# Designing a binder for an Acetobacterium DGC domain protein

The target is a DGC domain protein from Acetobacterium, and the binder is a small helical protein.

Target sequence: MINNKIGIISCSGEECLGGTISRLAVRKMMEELKPGMVSTLCLPLFIAGDGGEREFAEKYPTIAVDGCSKCCAKRAIVKYSNQVAGSVDVTEIIGEDKALEKPLSTRHLTDEHHEYVNKTAAITCQIFDDILAKQ

Starting binder sequence: GLSDLIKRFERVLNRRIEEYEEDDDLDDFDLQILAYYKRIKKKLKKAKSIEDLKKIIKDLAYFQQRYWESAEDHDHAGDVYQLAHVMAVMIQ

Co-folded model of the target and the binder:
């Protein structure tokens, strides 16, 4: 049983492509790249103060994956749990103009969008590995 | 204050309800979401505290999680999760 836990909070994107990319990148980490090793946290529940979401991020390193430069996930972790182990901003990966485009249904993503997801997931995965190596 | 937060929650929720009601092409799942939003509206009218508003945010956030195993249904339910996100940021 792994005792080292690492959290990830994604921004679902309040109507921008970057949010869609951030959410899918975290899903790719959970399902494909790091199965059984990732604890995903829910940003709305984190902000509302429900259950153990904030307590988890206080105890364990937690990564923010934000879809736009507002960095709502990063700011929430800093405000409520005082620990940000890593931060990914999709605008730095795909550019701000692209990140601010209207969101698309996951059913309508193109090969280009999947490349954005893959790049974001790879960067997030590297941050995850760096945190794990320090434990 | 609380009164201002409730008005802001009502504004964004009513906008979503209006958008669904104006759409001529709703499928059965869209109609379930519309009916659900109307139930949330009734809860919001009774809200008397920040804790009541947090309960509404939790309700909305948990709605999408029920559809995790179907990519299509999860995507449709994403509208509800986005509303939870919008409301949560208002109280942050």
């Amino acid at each position: 049983m792994i005792n080292n836990k690492i959290g990830i909070i994604s921004c679902s994107g309040e109507e921008c492509l970057g949010g869609t990319i951030s959410r899918l990148a975290v899903r790719k980490m959970m399902e494909e790249l790091k199965p059984g090793m990732v604890s995903t946290l829910c940003l709305p529940l984190f902000i509302a103060g429900d259950g153990g979401e904030r307590e988890f991020a206080e105890k364990y390193p937690t990564i923010a994956v934000d879809g736009c430069s507002k960095c709502c996930a990063k700011r929430a972790i800093v405000k409520y749990s005082n620990q940000v182990a890593g931060s990914v901003d999709v605008t730095e990966i795909i550019g701000e103009d692209k990140a601010l485009e209207k969101p698309l249904s996951t059913r309508h993503l193109t090969d280009e969008h999947h490349e954005y997801v893959n790049k974001t997931a790879a960067i997030t995965c590297q941050i995850f590995d760096d945190i794990l190596a320090k434990q | 204050g609380l009164s201002d937060l409730i008005k802001r929650f009502e504004r964004v929720l009513n906008r979503r309800i209006e958008e669904y009601e104006e759409d001529d092409d709703l499928d059965d799942f869209d109609l379930q979401i519309l009916a659900y939003y109307k139930r949330i509206k009734k809860k919001l009218k009774k809200a008397k505290s920040i804790e009541d508003l947090k309960k509404i945010i939790k309700d909305l956030a948990y709605f999408q999680q029920r559809y995790w195993e179907s990519a299509e249904d999860h995507d449709h339910a994403g509208d509800v999760y986005q509303l939870a996100h919008v409301m949560a940021v208002m109280i942050q």

Every structure here, and every verdict on whether a change strengthened, weakened or preserved binding, was computed, not measured.

## His85→Lys

Following His85→Lys, this candidate was predicted to bind the target more strongly than the starting design. Position 85 is on the binder's helix 4. His85 only grazed the target around Cys11, Ser12, Leu43, Pro44 and Cys72. Lys85 packed against Gly13, Leu43 and Cys72 and formed a salt bridge with the target's Glu15. A positive charge facing a negative one probably helped. Lys85 was carried forward.

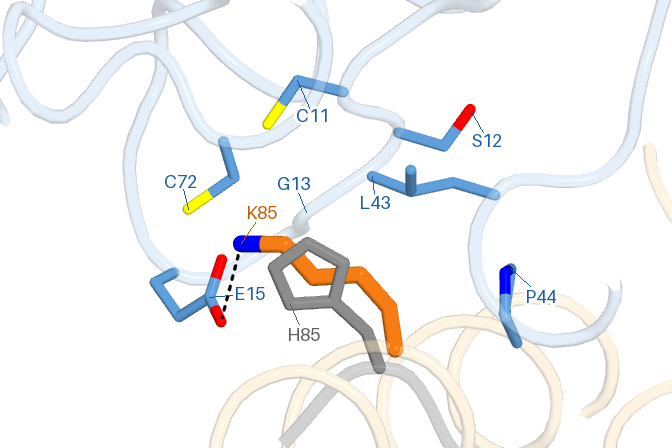
His85→Lys on the binder, with the old side chain in gray, the new one in orange and target residues including Gly13, Glu15, Leu43 and Cys72 in blue. Only one of the repeated predictions is pictured each time, with dashes for its possible hydrogen bonds; the discussion ignores those that don't recur across predictions.

## Lys54→Asn

Swapped into the current lead, Lys54→Asn was predicted to impair binding severely. Lys54, on helix 3, had only a light contact with the target's Ala48. The model gave no trustworthy placement for the variant, so Asn54's contacts can't be read. Asparagine is shorter and loses lysine's long carbon chain, which may matter beside an alanine, though so faint a contact hardly explains so large a drop.

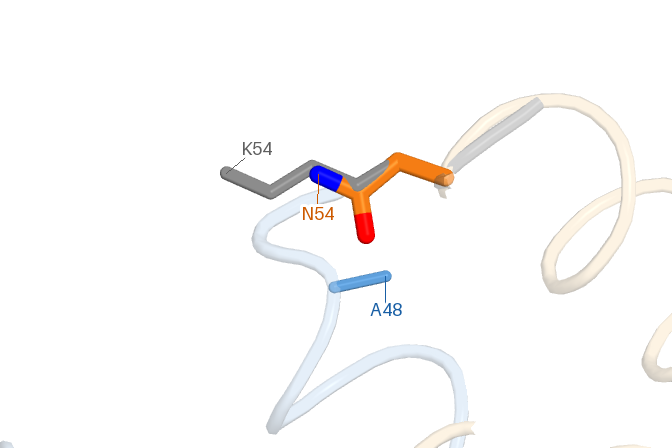
Lys54→Asn laid onto the earlier design's pose, near the target's Ala48.

## Lys58→Val/Ala84→Trp/Gln92→Ala

The candidate containing Lys58→Val/Ala84→Trp/Gln92→Ala was predicted to bind the target far more loosely. Lys58, on helix 3, had touched Leu45, Ala48 and Asp50; Ala84, on helix 4, had rested on Pro44; Gln92, in the tail after helix 4, had met Ile47. No reliable pose emerged for the trio. Valine cannot offer Asp50 a positive charge, which is one plausible cost, but the swaps can't be separated.

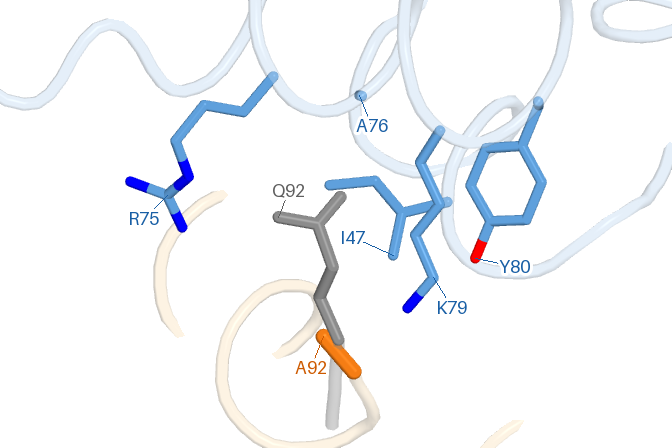
Gln92→Ala laid onto the earlier design's pose, near the target's Ile47, Arg75, Ala76, Lys79 and Tyr80.

## Ile57→Met/Tyr62→Ile/Asp75→Glu

Status of Ile57→Met/Tyr62→Ile/Asp75→Glu: predicted affinity fell sharply versus the current lead. On helix 3, Ile57 had packed against Pro44 and Tyr62 against Leu45. On helix 4, Asp75 had hydrogen-bonded to Ser105 and Thr106 and paired with Arg107's positive charge. The new contacts could not be modelled with confidence. Glutamate keeps the charge but is longer, so it may not fit the same hydrogen bonds. Which swap did the damage is unknown.

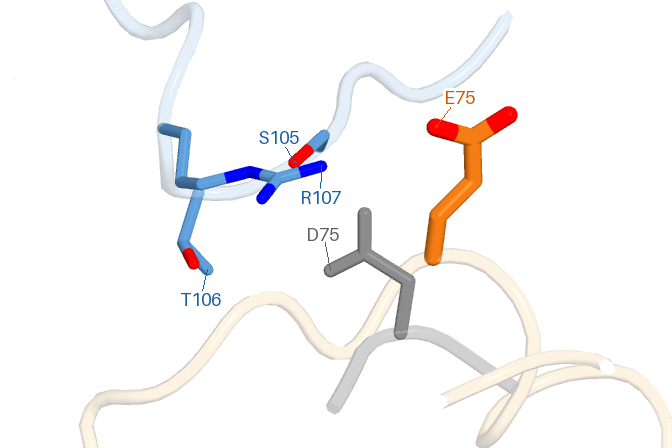
Asp75→Glu on the binder, near the target's Ser105, Thr106 and Arg107.

## Gln92→Met

Gln92→Met against the current lead, on predicted binding: a large advantage to the variant. Gln92 had packed only on Ile47. Met92 reached Ile47, Arg75, Ala76 and Tyr80, while its own backbone hydrogen-bonded to Lys79. Neighboring Ile91 also gained contact with Ile47, though Gln82 let go of Gly13. The likely reason is that a long, nonpolar side chain suits this largely greasy patch better than a polar amide. Met92 joined Lys85 in the lead.

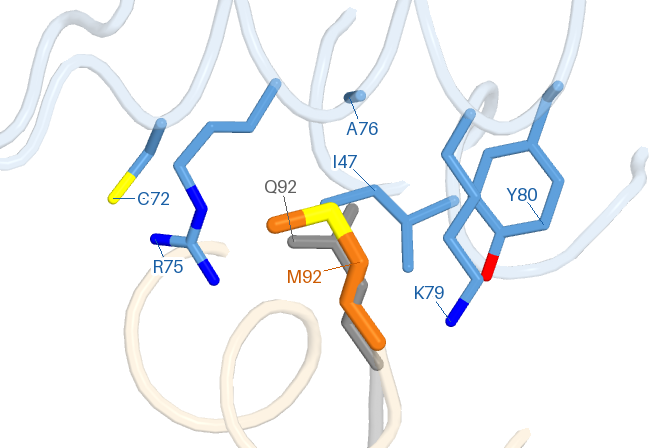
Gln92→Met on the binder, near the target's Ile47, Arg75, Ala76, Lys79 and Tyr80.

## Trp68→Arg/His76→Lys/Tyr81→His/Gln82→Asp

Predicted binding was evaluated for Trp68→Arg/His76→Lys/Tyr81→His/Gln82→Asp, which together helped. Positions 68, in a loop, and 76, on helix 4, had no steady target contact before or after. Also on helix 4, His81 kept Tyr81's contact with Pro44 but lost Ser12. Asp82 kept the side-chain hydrogen bond to Glu14's backbone, yet placed a negative charge near Glu15. These contacts don't explain the gain, and no single swap can claim it. All four were carried forward.

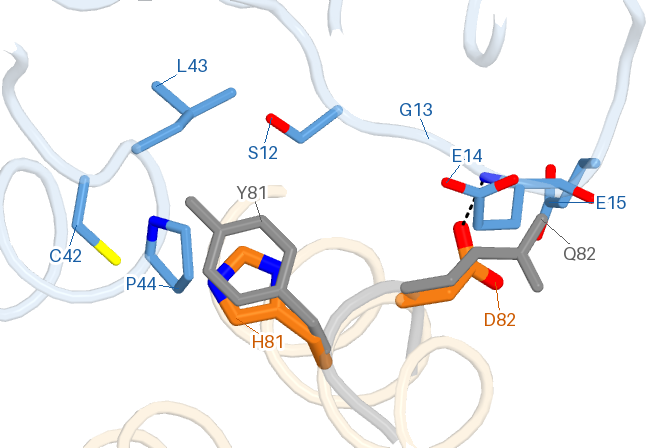
Tyr81→His and Gln82→Asp on the binder, near the target's Ser12, Glu14, Glu15 and Pro44.

## Glu72→Asn

Following Glu72→Asn, this candidate was predicted to bind about as strongly as the current lead. Glu72, near the start of helix 4, had only brushed Arg107. Asn72 hydrogen-bonded to it, and Asp75 packed against Ser105 as well. Those gains may have been offset by the loss of a negative charge near the positive arginine. The lead kept Glu72.

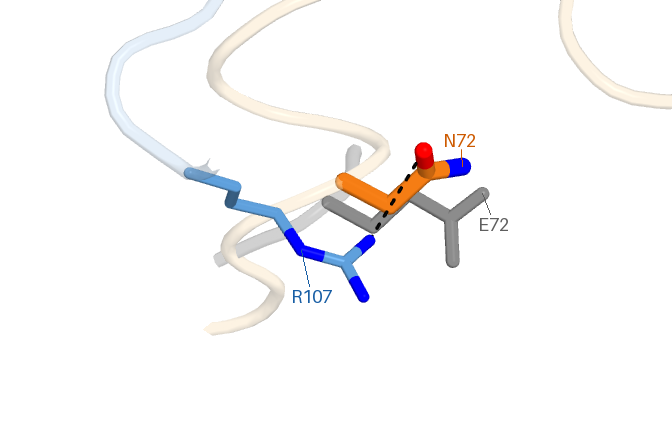
Glu72→Asn on the binder, near the target's Arg107.

## Ile57→His

Swapped into the current lead, Ile57→His was predicted to impair binding severely. Ile57 had packed on Pro44 and Ala48 from helix 3. No dependable pose was found for His57. Trading a purely nonpolar side chain for a polar ring probably suits this pair of nonpolar residues poorly. Here the swap was made alone, so the predicted loss belongs to it.

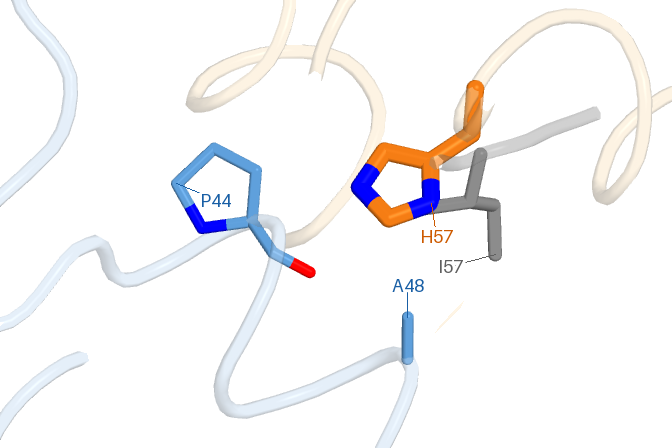
Ile57→His on the binder, near the target's Pro44 and Ala48.

## Lys54→Gln/Glu72→Asp/Val89→Thr

The candidate containing Lys54→Gln/Glu72→Asp/Val89→Thr was predicted to bind the target more loosely. The direct contacts barely changed: Gln54 still packed on Ala48, Asp72 still skimmed Arg107, and Thr89, on helix 4, still met Cys72 as Val89 had. Elsewhere, Asp75 lost a hydrogen bond to Thr106, which may be part of the cost. The contacts single out no culprit.

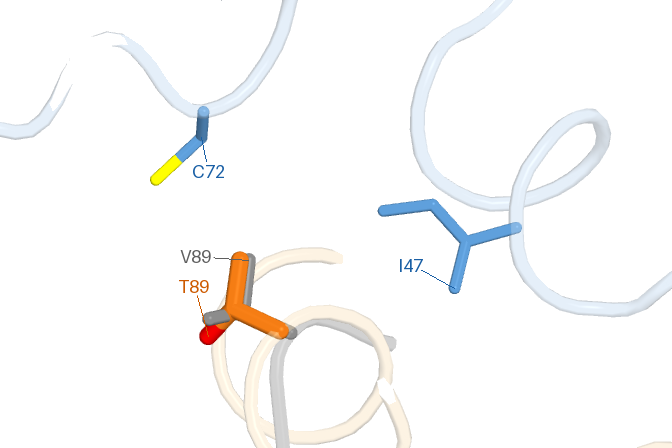
Val89→Thr on the binder, near the target's Ile47 and Cys72.

## Ala61→Glu

Status of Ala61→Glu: predicted affinity diminished versus the current lead. Ala61, on helix 3, had nestled against Pro44 and Leu45. Glu61 kept Leu45 but traded Pro44 for Cys42. Two hydrogen bonds disappeared as well, Tyr62's to Asp50 and one from Asp75 to Thr106. A larger, charged side chain is probably a poor match for this small nonpolar spot.

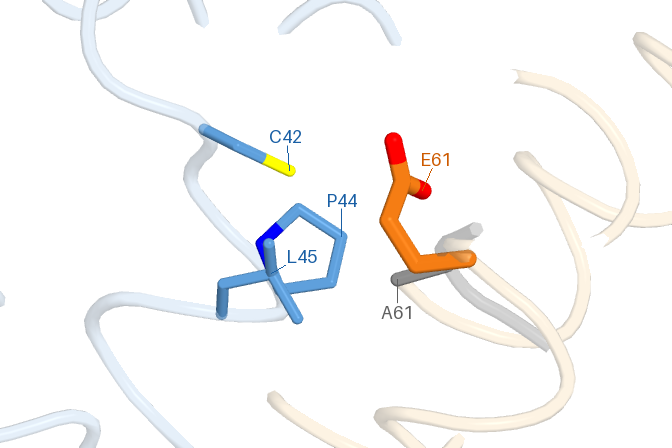
Ala61→Glu on the binder, near the target's Cys42, Pro44 and Leu45.

## Ala61→Asn

Ala61→Asn against the current lead, on predicted binding: a large advantage to the lead. Asn61 still packed on Pro44 and Leu45, so the direct contacts alone don't account for the drop. Around it, Lys58 lost Ala48 and Tyr62 lost its hydrogen bond to Asp50. A polar amide probably sits uneasily against proline and leucine.

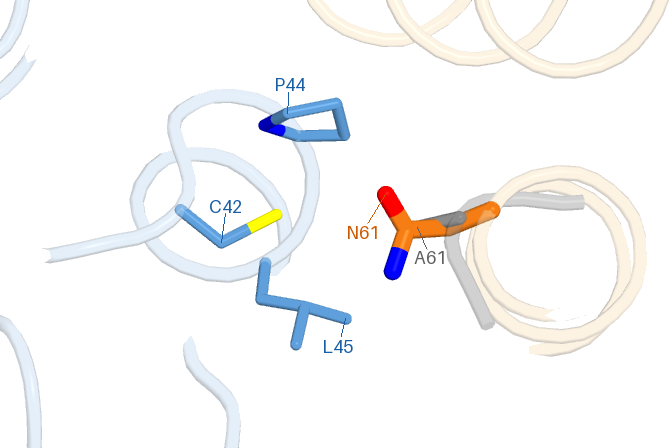
Ala61→Asn on the binder, near the target's Cys42, Pro44 and Leu45.

## Ala61→Gly/Tyr62→Arg/Gln65→Leu/Lys85→His

Predicted binding was evaluated for Ala61→Gly/Tyr62→Arg/Gln65→Leu/Lys85→His, which together hurt. Gly61 lost Pro44 and Leu45, keeping a faint touch on Cys42. Arg62 held Leu45 but not the hydrogen bond to Asp50. Position 65, on helix 3, touched nothing steadily either way. His85, the starting residue again, gained a hydrogen bond to Ser12. Glycine's missing methyl group may explain some of the loss, but the swaps came as a set.

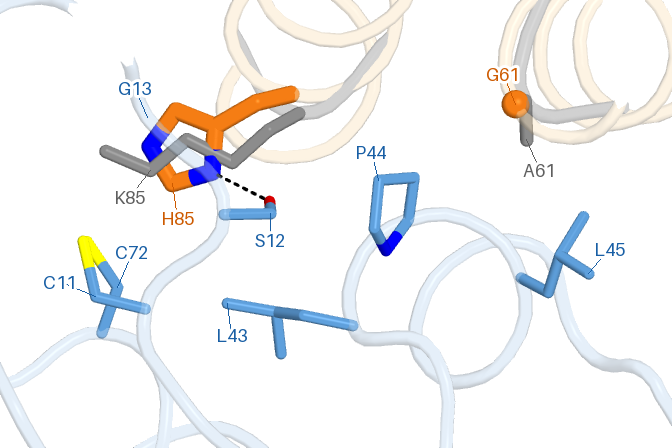
Ala61→Gly and Lys85→His on the binder, near the target's Ser12, Gly13, Pro44, Leu45 and Cys72.

## Gly78→Ala/Asp79→Ser/Ile91→Leu

Following Gly78→Ala/Asp79→Ser/Ile91→Leu, this candidate was predicted to bind the target more strongly. All three positions are on helix 4. Ala78 packed on Glu14, which Gly78 had scarcely met; position 79 had no steady contact; and Leu91 touched Ile47 more lightly than Ile91 had. His81 gained Cys42, while Tyr62 lost its hydrogen bond to Asp50 and Glu51 sat near that same negative charge. Alanine generally favors a helix more than glycine does, which may have helped. All three swaps entered the lead, with credit shared.

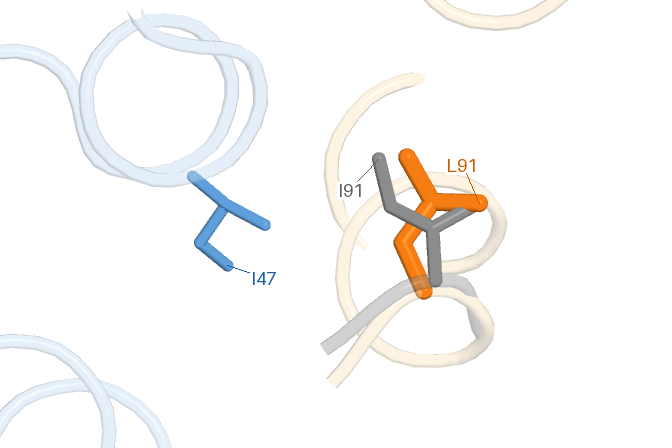
Ile91→Leu on the binder, near the target's Ile47.

## Asp75→Glu/Ala88→Leu/Val89→Ile/Met92→Ser

Swapped into the current lead, Asp75→Glu/Ala88→Leu/Val89→Ile/Met92→Ser was predicted to impair binding severely. The lead had Asp75 hydrogen-bonded to Ser105 and Thr106, Ala88 on Pro44 and Ile47, Val89 on Cys72, and Met92 across Ile47, Arg75, Ala76 and Tyr80. The variant's own contacts could not be placed reliably. Serine is too short and polar to replace methionine's broad contact, a probable cost among several possible ones.

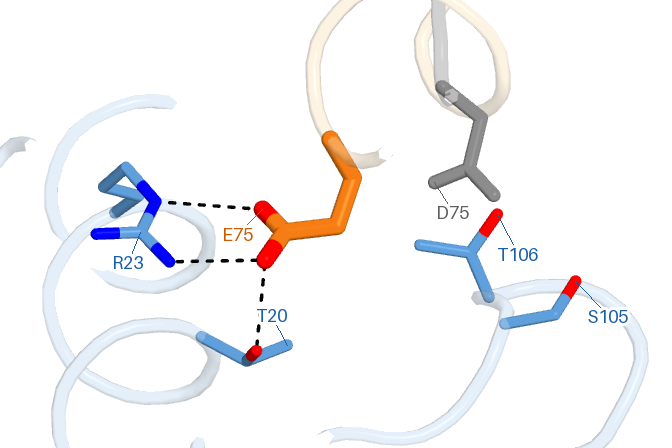
Asp75→Glu on the binder, near the target's Thr20, Arg23, Ser105 and Thr106.

## Tyr62→Thr/Glu72→Met/Ala84→Arg/Met92→Gln

The candidate containing Tyr62→Thr/Glu72→Met/Ala84→Arg/Met92→Gln was predicted to bind the target far more loosely. Before the change, Tyr62 packed on Leu45, Glu72 grazed Arg107, Ala84 sat on Pro44, and Met92 covered its four-residue patch. Again the model settled on no convincing pose. Gln92 brings back the polar amide of the starting design, which may account for part of the loss.

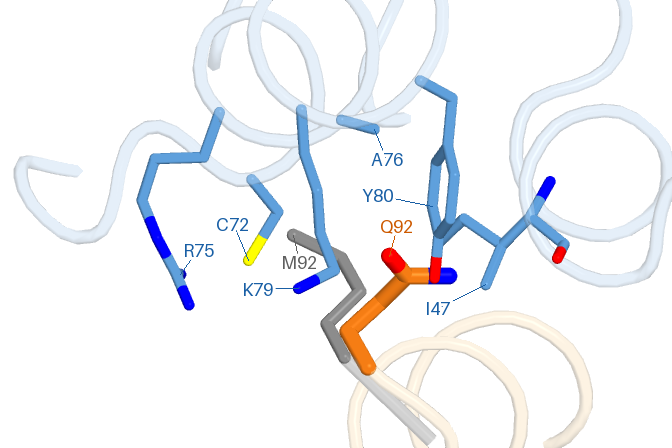
Met92→Gln laid onto the earlier design's pose, near the target's Ile47, Arg75, Ala76, Lys79 and Tyr80.

## Ile40→Val

Status of Ile40→Val: predicted affinity was essentially retained from the current lead. Position 40 is on helix 2, away from the target, and neither side chain made a steady contact. Both are nonpolar and similar in shape, so a small effect is unsurprising. Ile40 stayed.

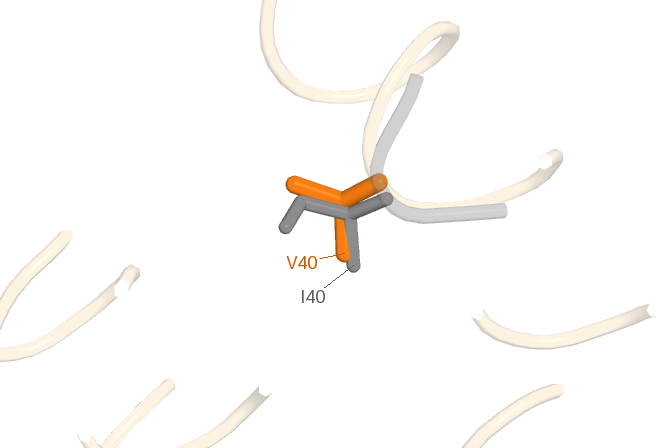
Ile40→Val on the binder, with no target residue close enough to be drawn.

## Arg16→Lys/Asp25→Asn/Ala61→Gly

Arg16→Lys/Asp25→Asn/Ala61→Gly against the current lead, on predicted binding: advantage to the lead. Position 16, on helix 1, and position 25, in a loop, had no steady target contact before or after. Gly61 lost Ala61's packing on Pro44 and Leu45, and His81 lost Cys42. The missing methyl group is a likely contributor, though the other two swaps can't be ruled out.

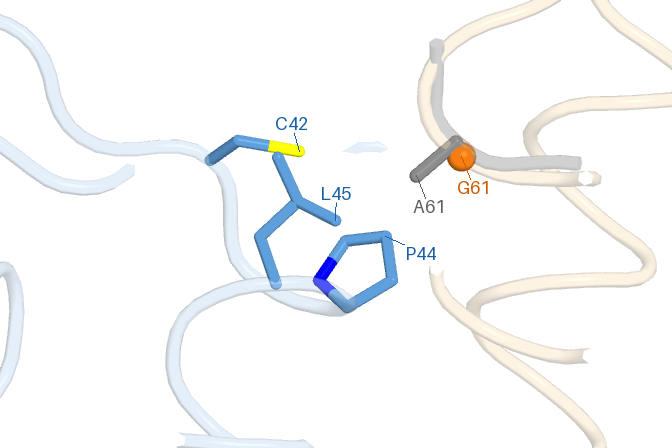
Ala61→Gly on the binder, near the target's Cys42, Pro44 and Leu45.

## Val86→Ile

Predicted binding was evaluated for Val86→Ile, which neither helped nor hurt appreciably. Both side chains packed on Glu15 from helix 4. Isoleucine is only slightly larger and equally nonpolar, so it probably offered this contact nothing new. Val86 stayed.

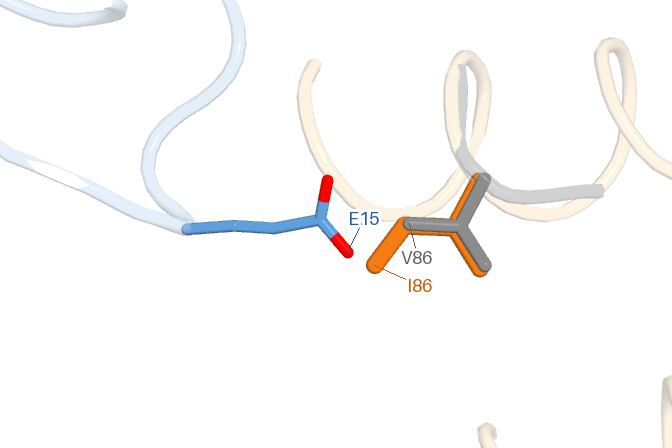
Val86→Ile on the binder, near the target's Glu15.

## Tyr62→Phe/Ala78→His/Asp82→Tyr/Ala88→Leu

Following Tyr62→Phe/Ala78→His/Asp82→Tyr/Ala88→Leu, this candidate was predicted to bind the target far more weakly. The lead had Tyr62 on Leu45, Ala78 on Glu14, Asp82 hydrogen-bonded to Glu14's backbone, and Ala88 on Pro44 and Ile47. The replacements had no confident placement. Leucine's extra bulk may crowd the spot where Ala88 fits, but three other swaps share the blame.

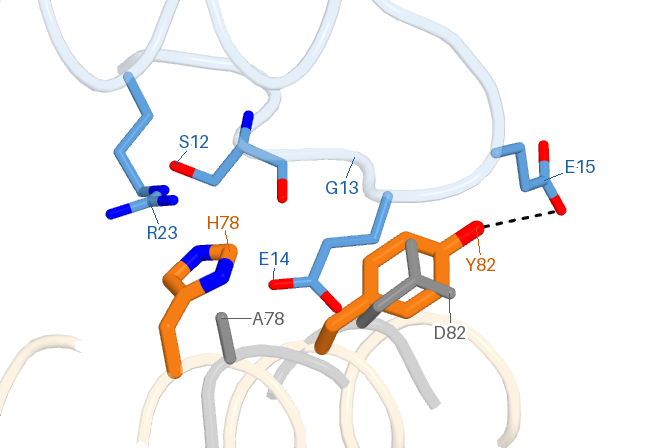
Ala78→His and Asp82→Tyr on the binder, near the target's Ser12, Gly13, Glu14, Glu15 and Arg23.

## The best design overall

The overall best was the candidate that introduced Ala78, Ser79 and Leu91 on top of Lys85, Met92, Arg68, Lys76, His81 and Asp82. It was predicted to bind far more strongly than the starting design.

Final binder sequence: GLSDLIKRFERVLNRRIEEYEEDDDLDDFDLQILAYYKRIKKKLKKAKSIEDLKKIIKDLAYFQQRYRESAEDHDKAASVHDLAKVMAVMLM

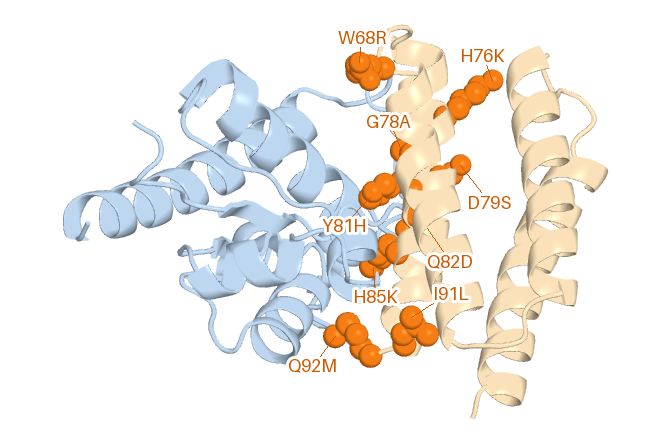
The whole final complex, with the target in pale blue, the binder in pale orange and the side chains that differ from the start as orange spheres.

## What this target wants from a binder

The predictions favor two binder helices, 3 and 4, gripping a nonpolar center on the target formed by Pro44, Leu45, Ile47 and Ala48, with polar contacts around it.

On helix 3, they favor alanine at 61: glutamate and asparagine each lost on their own, and glycine lost in both of its combinations. They favor isoleucine at 57, where histidine alone was costly, and lysine at 54, where asparagine was. Lys58 and Tyr62 look worth keeping, but their replacements were tried only in groups.

On helix 4, lysine at 85 is favored for its charge opposite Glu15. Aspartate at 75 hydrogen-bonds to Ser105 and Thr106, and both groups containing the longer glutamate did badly. Small alanines at 84 and 88 fit against Pro44, and every group that enlarged them lost, though never as a clean test.

After helix 4, methionine at 92 had the clearest single benefit, spanning Ile47, Arg75, Ala76 and Tyr80. Groups with alanine, serine or glutamine there all fared badly.

What the predictions advise against is polar or charged side chains facing Pro44 and Leu45, and short or polar ones at the tail. Positions 40, 72 and 86 tolerated the single swaps tried, so they appear less critical.